The starting design is a 78-residue minibinder against a lysozyme from Gammaproteobacteria. The structures and effects described here come from a structural model, so they are plausible predictions that no experiment has checked.

Target sequence: MKIPKKILMATGGSALFLASSMITHFEGLRLKPYFDGGGVLSVCYGHTGNDIERNRTYTQKDCDKWLDDDLRAVKRYVDPLVKVNINTLTQAALYSFAYNVGVGNFAKSTLLKKLNANDRKGACDEMRRWVHVDGRKWKGLMNRREIESVICFGDLSHPS

Starting design: SEEERRERAEKLSDVFVEDDKFAEGLLKEVKEMGIDPEDEEEIKKQIREFFGIIDEEFLNKVLEKFLEVYRRKKRAAQ

This is the structural model for those sequences.
């Protein structure tokens, strides 16, 4: 007996899987805690929080668990805020974006307002504005936002 | 434009094709479903189910990377 493949792959799990791939690409992996550009103690794939032991070297398993837990938390926060139907690629891009800028900033964003007004192109373009740390543009964030915006738009085929 | 489409394909390849992470995850899913990783048409179908409507050139790049990762891991397991 086989479980239907489309049910396993076409659900919100597919968006989490895609977002996980995006986040591991953008964040990279650091097994030892570090301070990011904003002075926030971080580790692994960009995990932050009170549970980081500053002088500890973490394992791959620790990092994978944190990514899974953190991304599921992002999904739980983001999904109720999106009031329109969106495809899997858009959903994954929203998770990657919210993971990076914070779910609170996502909730207040012009991006979300435009999305809920059925302006997906305008919403995805808003991602390109989120490129500053302490008032300075970061080339790495500019590149990340461009990729996230492209995936958010979700048109991987010919226009029309 | 065609230039915009090319830039999109390159950016998507940077995320999903340049490293092994997506292909490794897809391989894990494919094996749990009992799909033969060498069945290229079935793997293409699974990639389409993940991405929806996608450019065929990008689809083929994802497939190529998937097979490369599978075959490398298969050799390493022996």
């Amino acid at each position: 007996m086989k479980i239907p493949k489309k049910i396993l792959m076409a659900t919100g799990g597919s968006a989490l899987f895609l977002a996980s791939s995006m986040i591991t690409h953008f964040e990279g992996l650091r097994l030892k805690p570090y301070f990011d550009g904003g002075g926030v103690l971080s580790v692994c794939y960009g995990h932050t929080g009170n549970d980081i032991e500053r002088n500890r070297t973490y394992t791959q398993k620790d990092c994978d668990k944190w990514l899974d837990d953190d991304l599921r938390a992002v999904k739980r926060y983001v999904d109720p805020l999106v009031k329109v139907n969106i495809n899997t690629l858009t959903q994954a891009a929203l998770y990657s974006f919210a993971y990076n800028v914070g779910v609170g900033n996502f909730a207040k964003s012009t991006l979300l307002k435009k999305l809920n007004a059925n302006d997906r192109k305008g919403a995805c373009d808003e991602m390109r504005r989120w490129v500053h740390v302490d008032g300075r543009k970061w080339k790495g964030l500019m590149n990340r936002r461009e990729i996230e915006s492209v995936i958010c738009f979700g048109d991987l085929s010919h226009p029309s | 434009s065609e230039e915009e489409r090319r830039e999109r394909a390159e950016k998507l390849s940077d995320v999903f094709v340049e490293d092994d992470k997506f292909a490794e995850g897809l391989l894990k899913e494919v094996k749990e479903m009992g799909i033969d990783p060498e069945d290229e048409e079935e793997i293409k179908k699974q990639i389409r189910e993940f991405f929806g409507i996608i450019d065929e050139e990008f689809l083929n790049k994802v497939l190529e990377k998937f097979l490369e990762v599978y075959r490398r891991k298969k050799r390493a397991a022996q």

The binder's first helix lays R8, K11 and L12 across target I147, V150, I151 and L156, while its V15 and F16 meet the target helix running from S14 to F26. Binder F22, on the second helix, and F50 and F51, on the third, cover more of that helix. Binder loop residues I54 and D55 hold target L156, and binder M33 reaches target K5.

All changes are in the binder. Each mutant is compared with the template, the best design up to that point.

## F22→L/I54→N

F22→L/I54→N is a large predicted loss. In the template, binder F22 rests on target F17, L18 and S21, and binder I54 on target L156. The mutant cannot be placed reliably. Both changes remove nonpolar surface, but their effects cannot be separated.

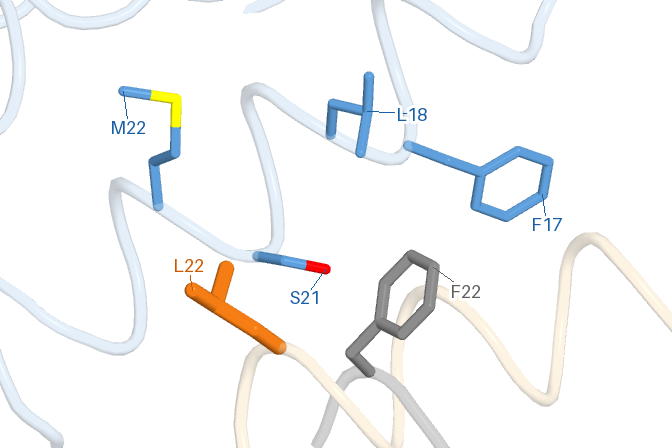
F22→L beside target F17, L18, S21 and M22, with the old side chain gray, the new one orange and target residues blue. The close-ups each come from a single predicted structure, whose polar contacts are dashed; the discussion ignores those that don't recur across predictions.

## K11→R

With K11→R, the design is less likely to bind, by the model. The lysine lies against target I147 and V150, and the arginine mutant has no dependable placement. Since the charge is unchanged, the broader guanidinium tip may be a poor fit for this nonpolar patch.

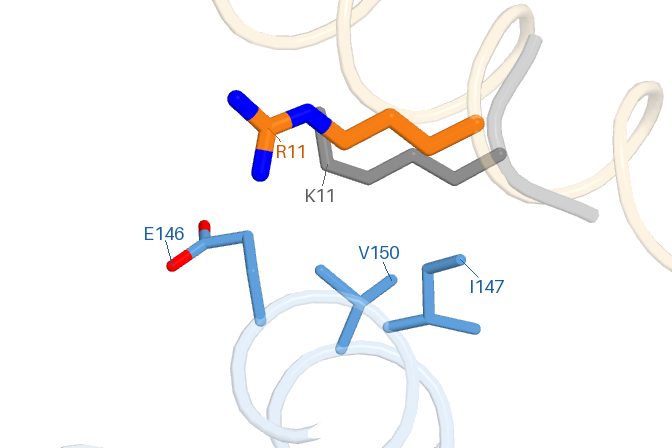
K11→R with target E146, I147 and V150.

## F51→V

F51→V is predicted to destabilize the complex. The phenylalanine spans target L18 and L89. Valine is probably too short to bridge them, though the mutant's position is too uncertain to confirm this.

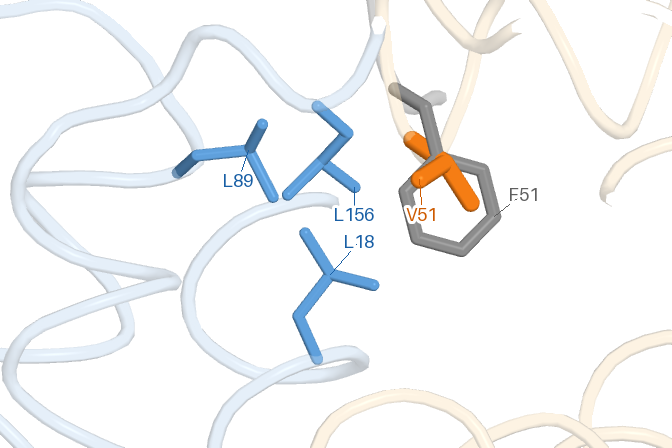
F51→V near target L18, L89 and L156.

## F22→W

F22→W makes binding much less likely, by the model. No clear bound arrangement emerges. Tryptophan is still aromatic, but its double ring may be too large for the space among target F17, L18 and S21.

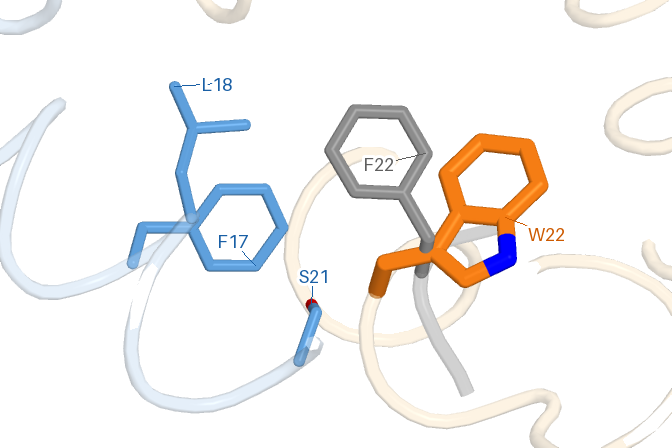
F22→W laid onto the template's pose, with target F17, L18 and S21.

## M33→A

M33→A is a predicted gain and becomes the template. Methionine touches target K5, whereas alanine meets target I7, as binder E29, I35 and Q46 now do too. Binder F16 loses target S21. The smaller side chain seems to let the target's N-terminal loop settle against the second and third helices.

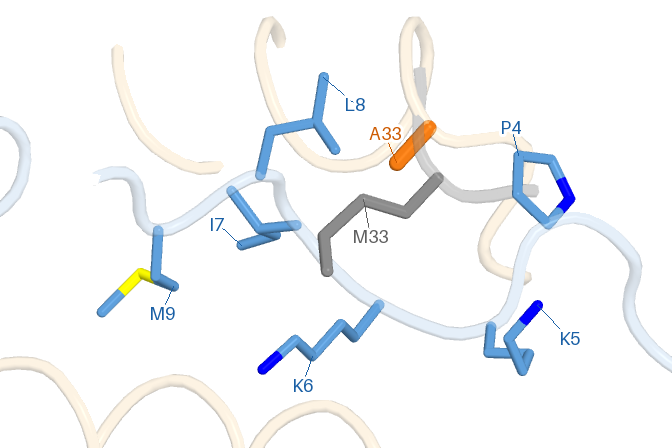
M33→A along target residues P4 through M9.

## E29→Y/F50→L

A large predicted loss follows E29→Y/F50→L. In the template, binder E29 touches target I7, and binder F50 covers target M9, S14, F17 and L18. The mutant has no trustworthy pose, and this pair alone cannot show which change is responsible.

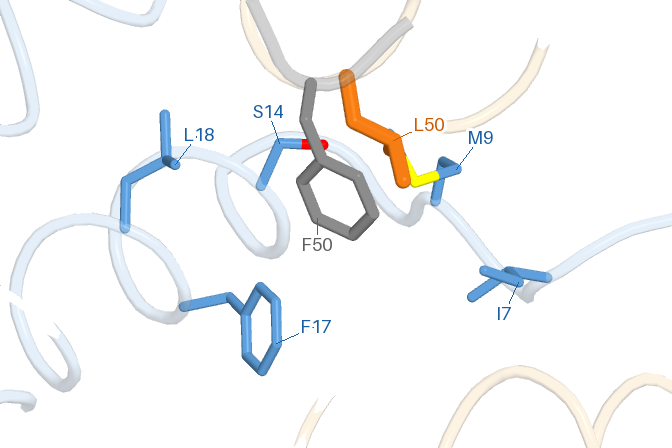
F50→L laid onto the template's pose, with target I7, M9, S14, F17 and L18.

## D55→L

By the model, D55→L lowers the likelihood of binding. The aspartate's backbone hydrogen-bonds to that of target L156, while leucine makes no lasting contact. Binder I54 also loses target L156, and binder D19 loses its hydrogen bond to target H25. Aspartate may help shape the loop for backbone pairing.

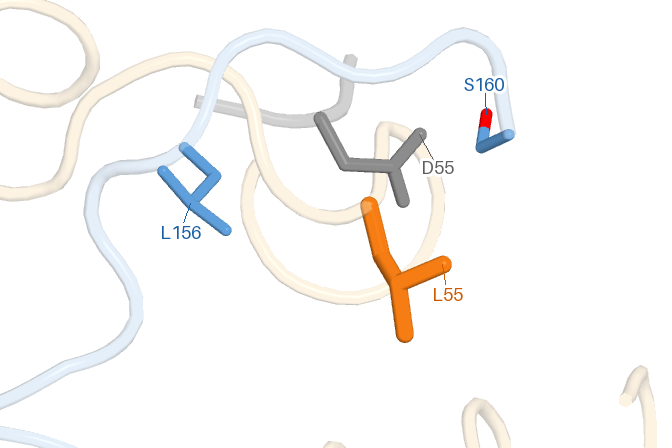
D55→L beside target L156 and S160.

## K11→M

K11→M leaves the prediction about level, so the template stays. Methionine keeps the lysine's contacts with target E146 and I147 and adds target V150, while binder V15 loses target F26. Taken with the arginine result, this suggests that a slender chain matters more here than charge.

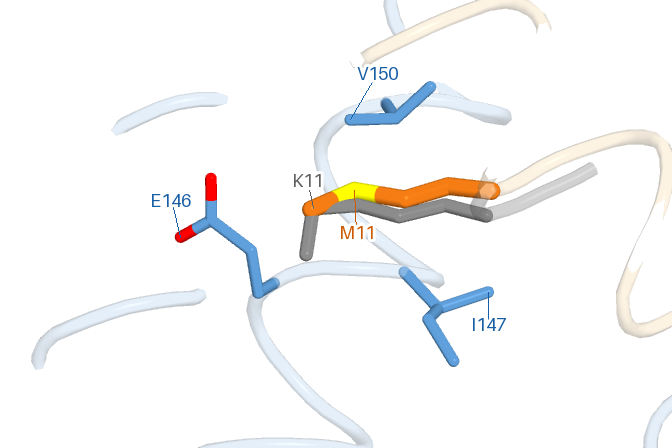
K11→M against target E146, I147 and V150.

## A9→L/D14→E

A9→L/D14→E is predicted to stabilize the complex, and both changes enter the template. Alanine has no stable partner, but leucine reaches target L156, which binder R8 now touches as well. Glutamate, like the aspartate, only grazes target H25, and also brushes target I147. Better burial of target L156 is a plausible cause, though neither change is tested alone.

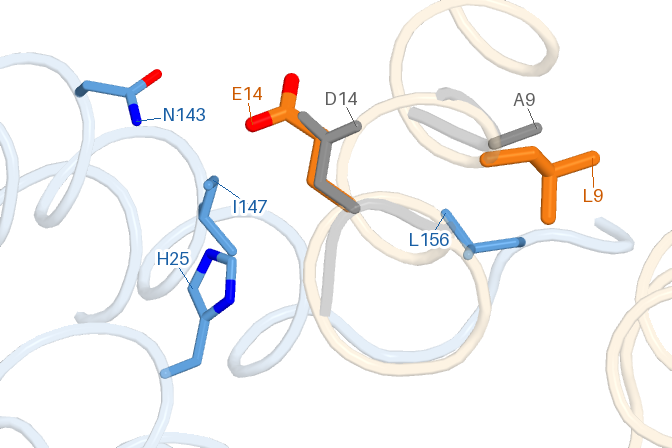
A9→L/D14→E with target H25, N143, I147 and L156.

## D19→E/F22→W

The D19→E/F22→W mutant is far less likely to bind, by the model. In the loop after the first helix, glutamate keeps the hydrogen bond to target H25 and adds one to target T24. However, tryptophan loses target L18, the binder shifts, and its V15 leaves target H25, F26 and I147. New polar contacts apparently cannot replace that packing. Tryptophan is the likelier cause, given its result alone.

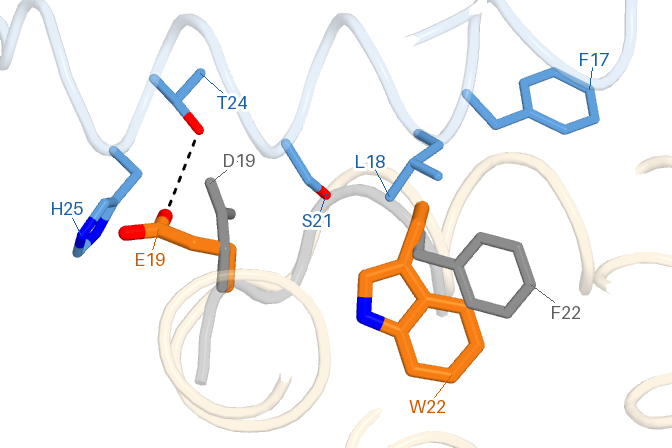
D19→E/F22→W with target F17, L18, S21, T24 and H25, the old binder laid onto the new pose.

## F22→I

F22→I brings a predicted loss. Isoleucine retains target S21 but gives up target F17 and L18, and binder R8 and L9 come off target L156. A short, branched side chain probably cannot cover the surface that the flat ring does.

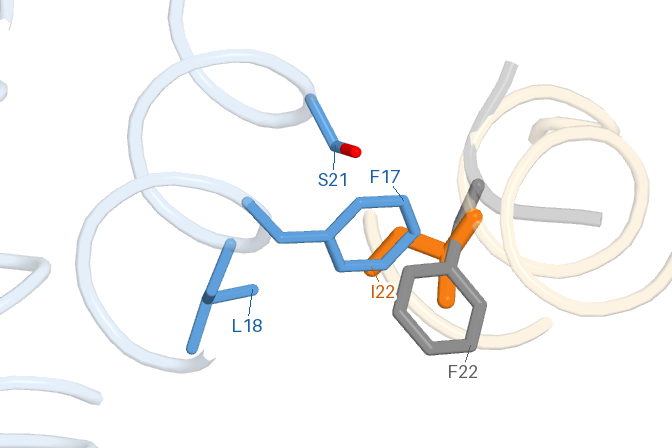
F22→I beside target F17, L18 and S21.

## E14→K/F16→M

E14→K/F16→M is predicted to destabilize the complex severely. Lysine sits more fully on target H25 than glutamate does, but methionine only skims target L18, where phenylalanine joins target L18 and I151. Binder V15 again loses target H25, F26 and I147. The missing ring, the reversed charge or both could be responsible.

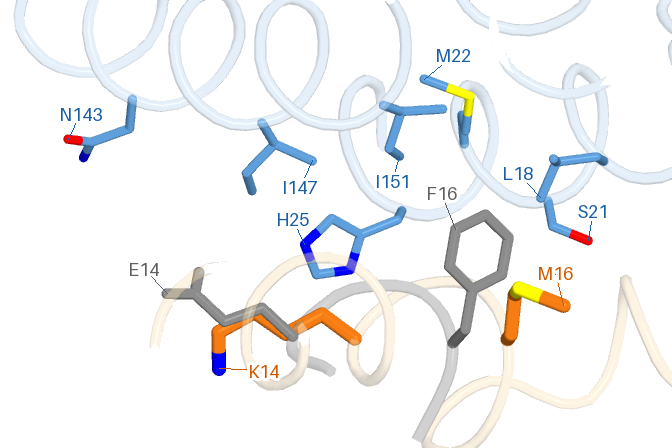
E14→K/F16→M among target L18, S21, M22, H25, N143, I147 and I151.

## E42→P/Q46→M

E42→P/Q46→M, in the third helix, makes little predicted difference and is not kept. Binder E42 scarcely reaches target K5, while binder Q46 lies against target I7 and hydrogen-bonds to its backbone. Neither replacement holds a contact, so these interactions may be dispensable, or offset by new ones such as binder F16 with target M22.

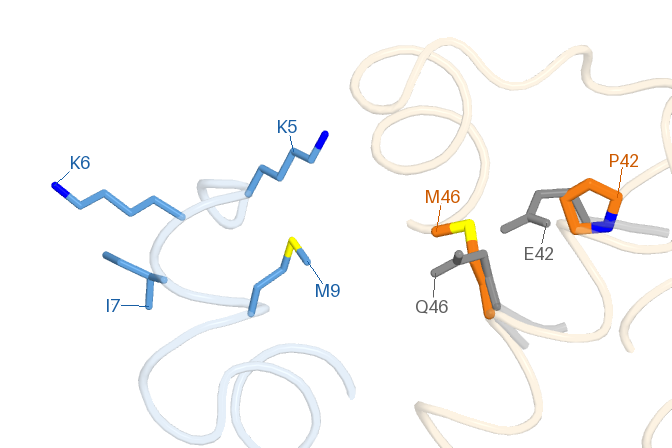
E42→P/Q46→M near target K5, K6, I7 and M9.

## E29→Y/F51→E

For E29→Y/F51→E, the predicted loss is large. Tyrosine trades contacts with target I7 and F17 for a glancing one with target I3. The new glutamate keeps target L18 but loses target L89, and the binder moves. A charge between leucines is probably costly, although the tyrosine may also contribute.

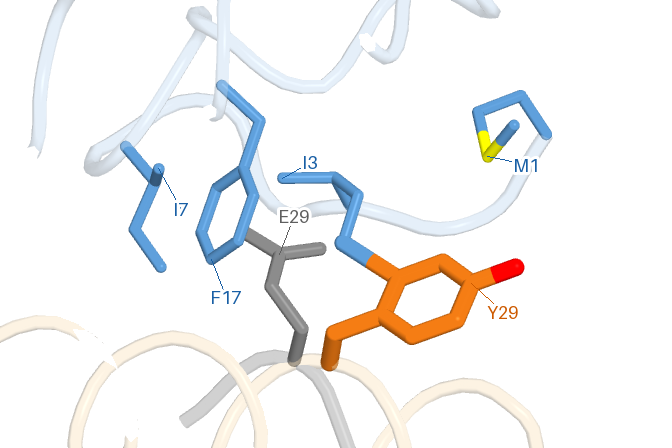
E29→Y with target M1, I3, I7 and F17.

## I35→V/Q46→A

I35→V/Q46→A is about as likely to bind as the template, by the model, and is not carried forward. Binder loop residue I35 touches target K5 and I7, and binder Q46 also holds target I7. Their shorter replacements merely brush target I3 and P4, respectively. This edge appears tolerant, perhaps because the target loop can rearrange.

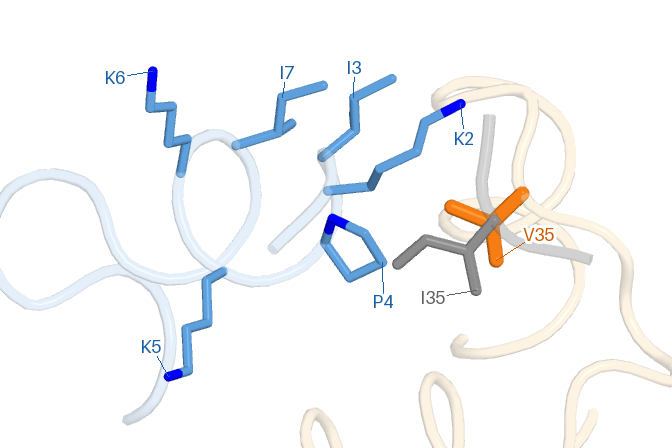
I35→V along target residues K2 through I7.

## F22→Y

F22→Y is predicted to destabilize the complex greatly, and no reliable pose results. Tyrosine adds only a hydroxyl, which suggests that the site at target F17, L18 and S21 lacks either room or a hydrogen-bond partner for it.

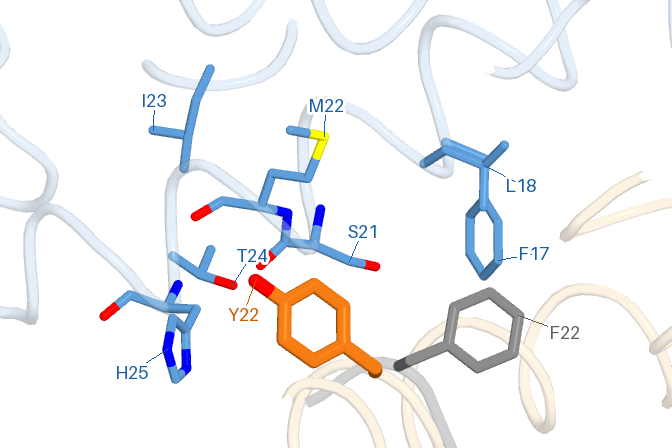
F22→Y laid onto the template's pose, with target F17, L18 and S21 through H25.

## F50→L

F50→L alone is a predicted gain and joins the template. Leucine keeps target S14 and F17 and releases target I7. Binder E29 and Q46 move from target I7 to target M9 and L8, respectively, so the smaller side chain may let that loop seat better. The result points to E29→Y in the earlier pairing, although the template there differs.

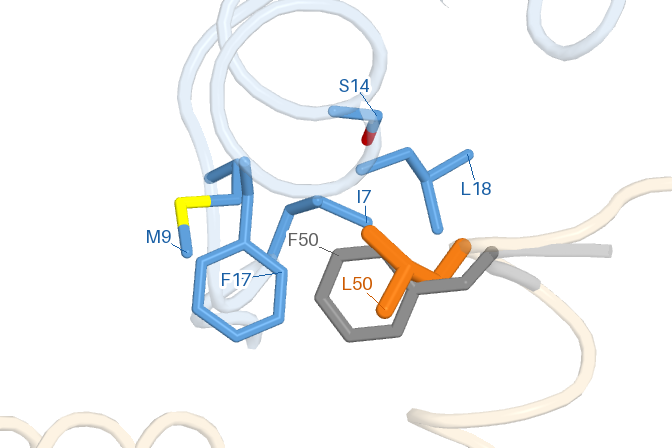
F50→L beside target I7, M9, S14, F17 and L18.

## The design and its interface

The best design overall carries A9→L/D14→E/M33→A/F50→L and, by the model, is far more likely to bind than the start.

Its sequence: SEEERRERLEKLSEVFVEDDKFAEGLLKEVKEAGIDPEDEEEIKKQIRELFGIIDEEFLNKVLEKFLEVYRRKKRAAQ

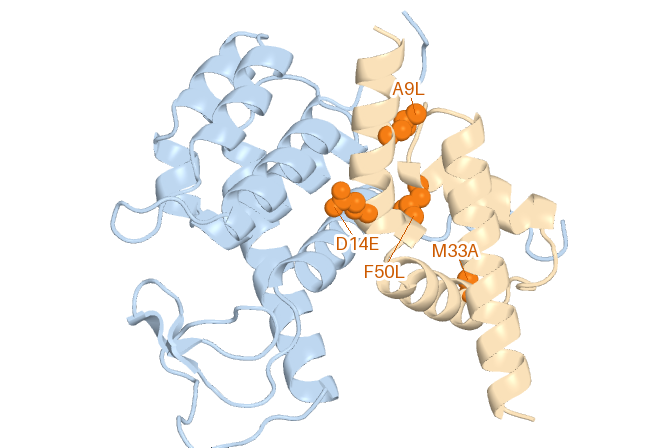
The whole complex, with the target pale blue, the binder pale orange and side chains that differ from the start as orange spheres.

The predictions favor a mostly nonpolar face with closely matched side chain sizes. The clearest preference is for phenylalanine at binder position 22, against target F17, L18 and S21. They also favor keeping binder F51 across target L18 and L89 and, less certainly, binder F16 across target L18 and I151. Binder V15 and L12 are central in the modelled interface but untested.

Around target L156, the predictions favor binder D55 for backbone pairing and binder L9, tested only together with E14, for nonpolar cover. Binder position 11 accepts lysine or methionine. Near the target's N-terminal loop, the smaller binder residues A33 and L50 are preferred, while binder positions 35, 42 and 46 look permissive.

On the same predicted evidence, a binder should avoid larger, hydroxylated or aliphatic residues at 22, arginine at 11, leucine at 55 and valine at 51, and probably also glutamate at 51 and tyrosine at 29.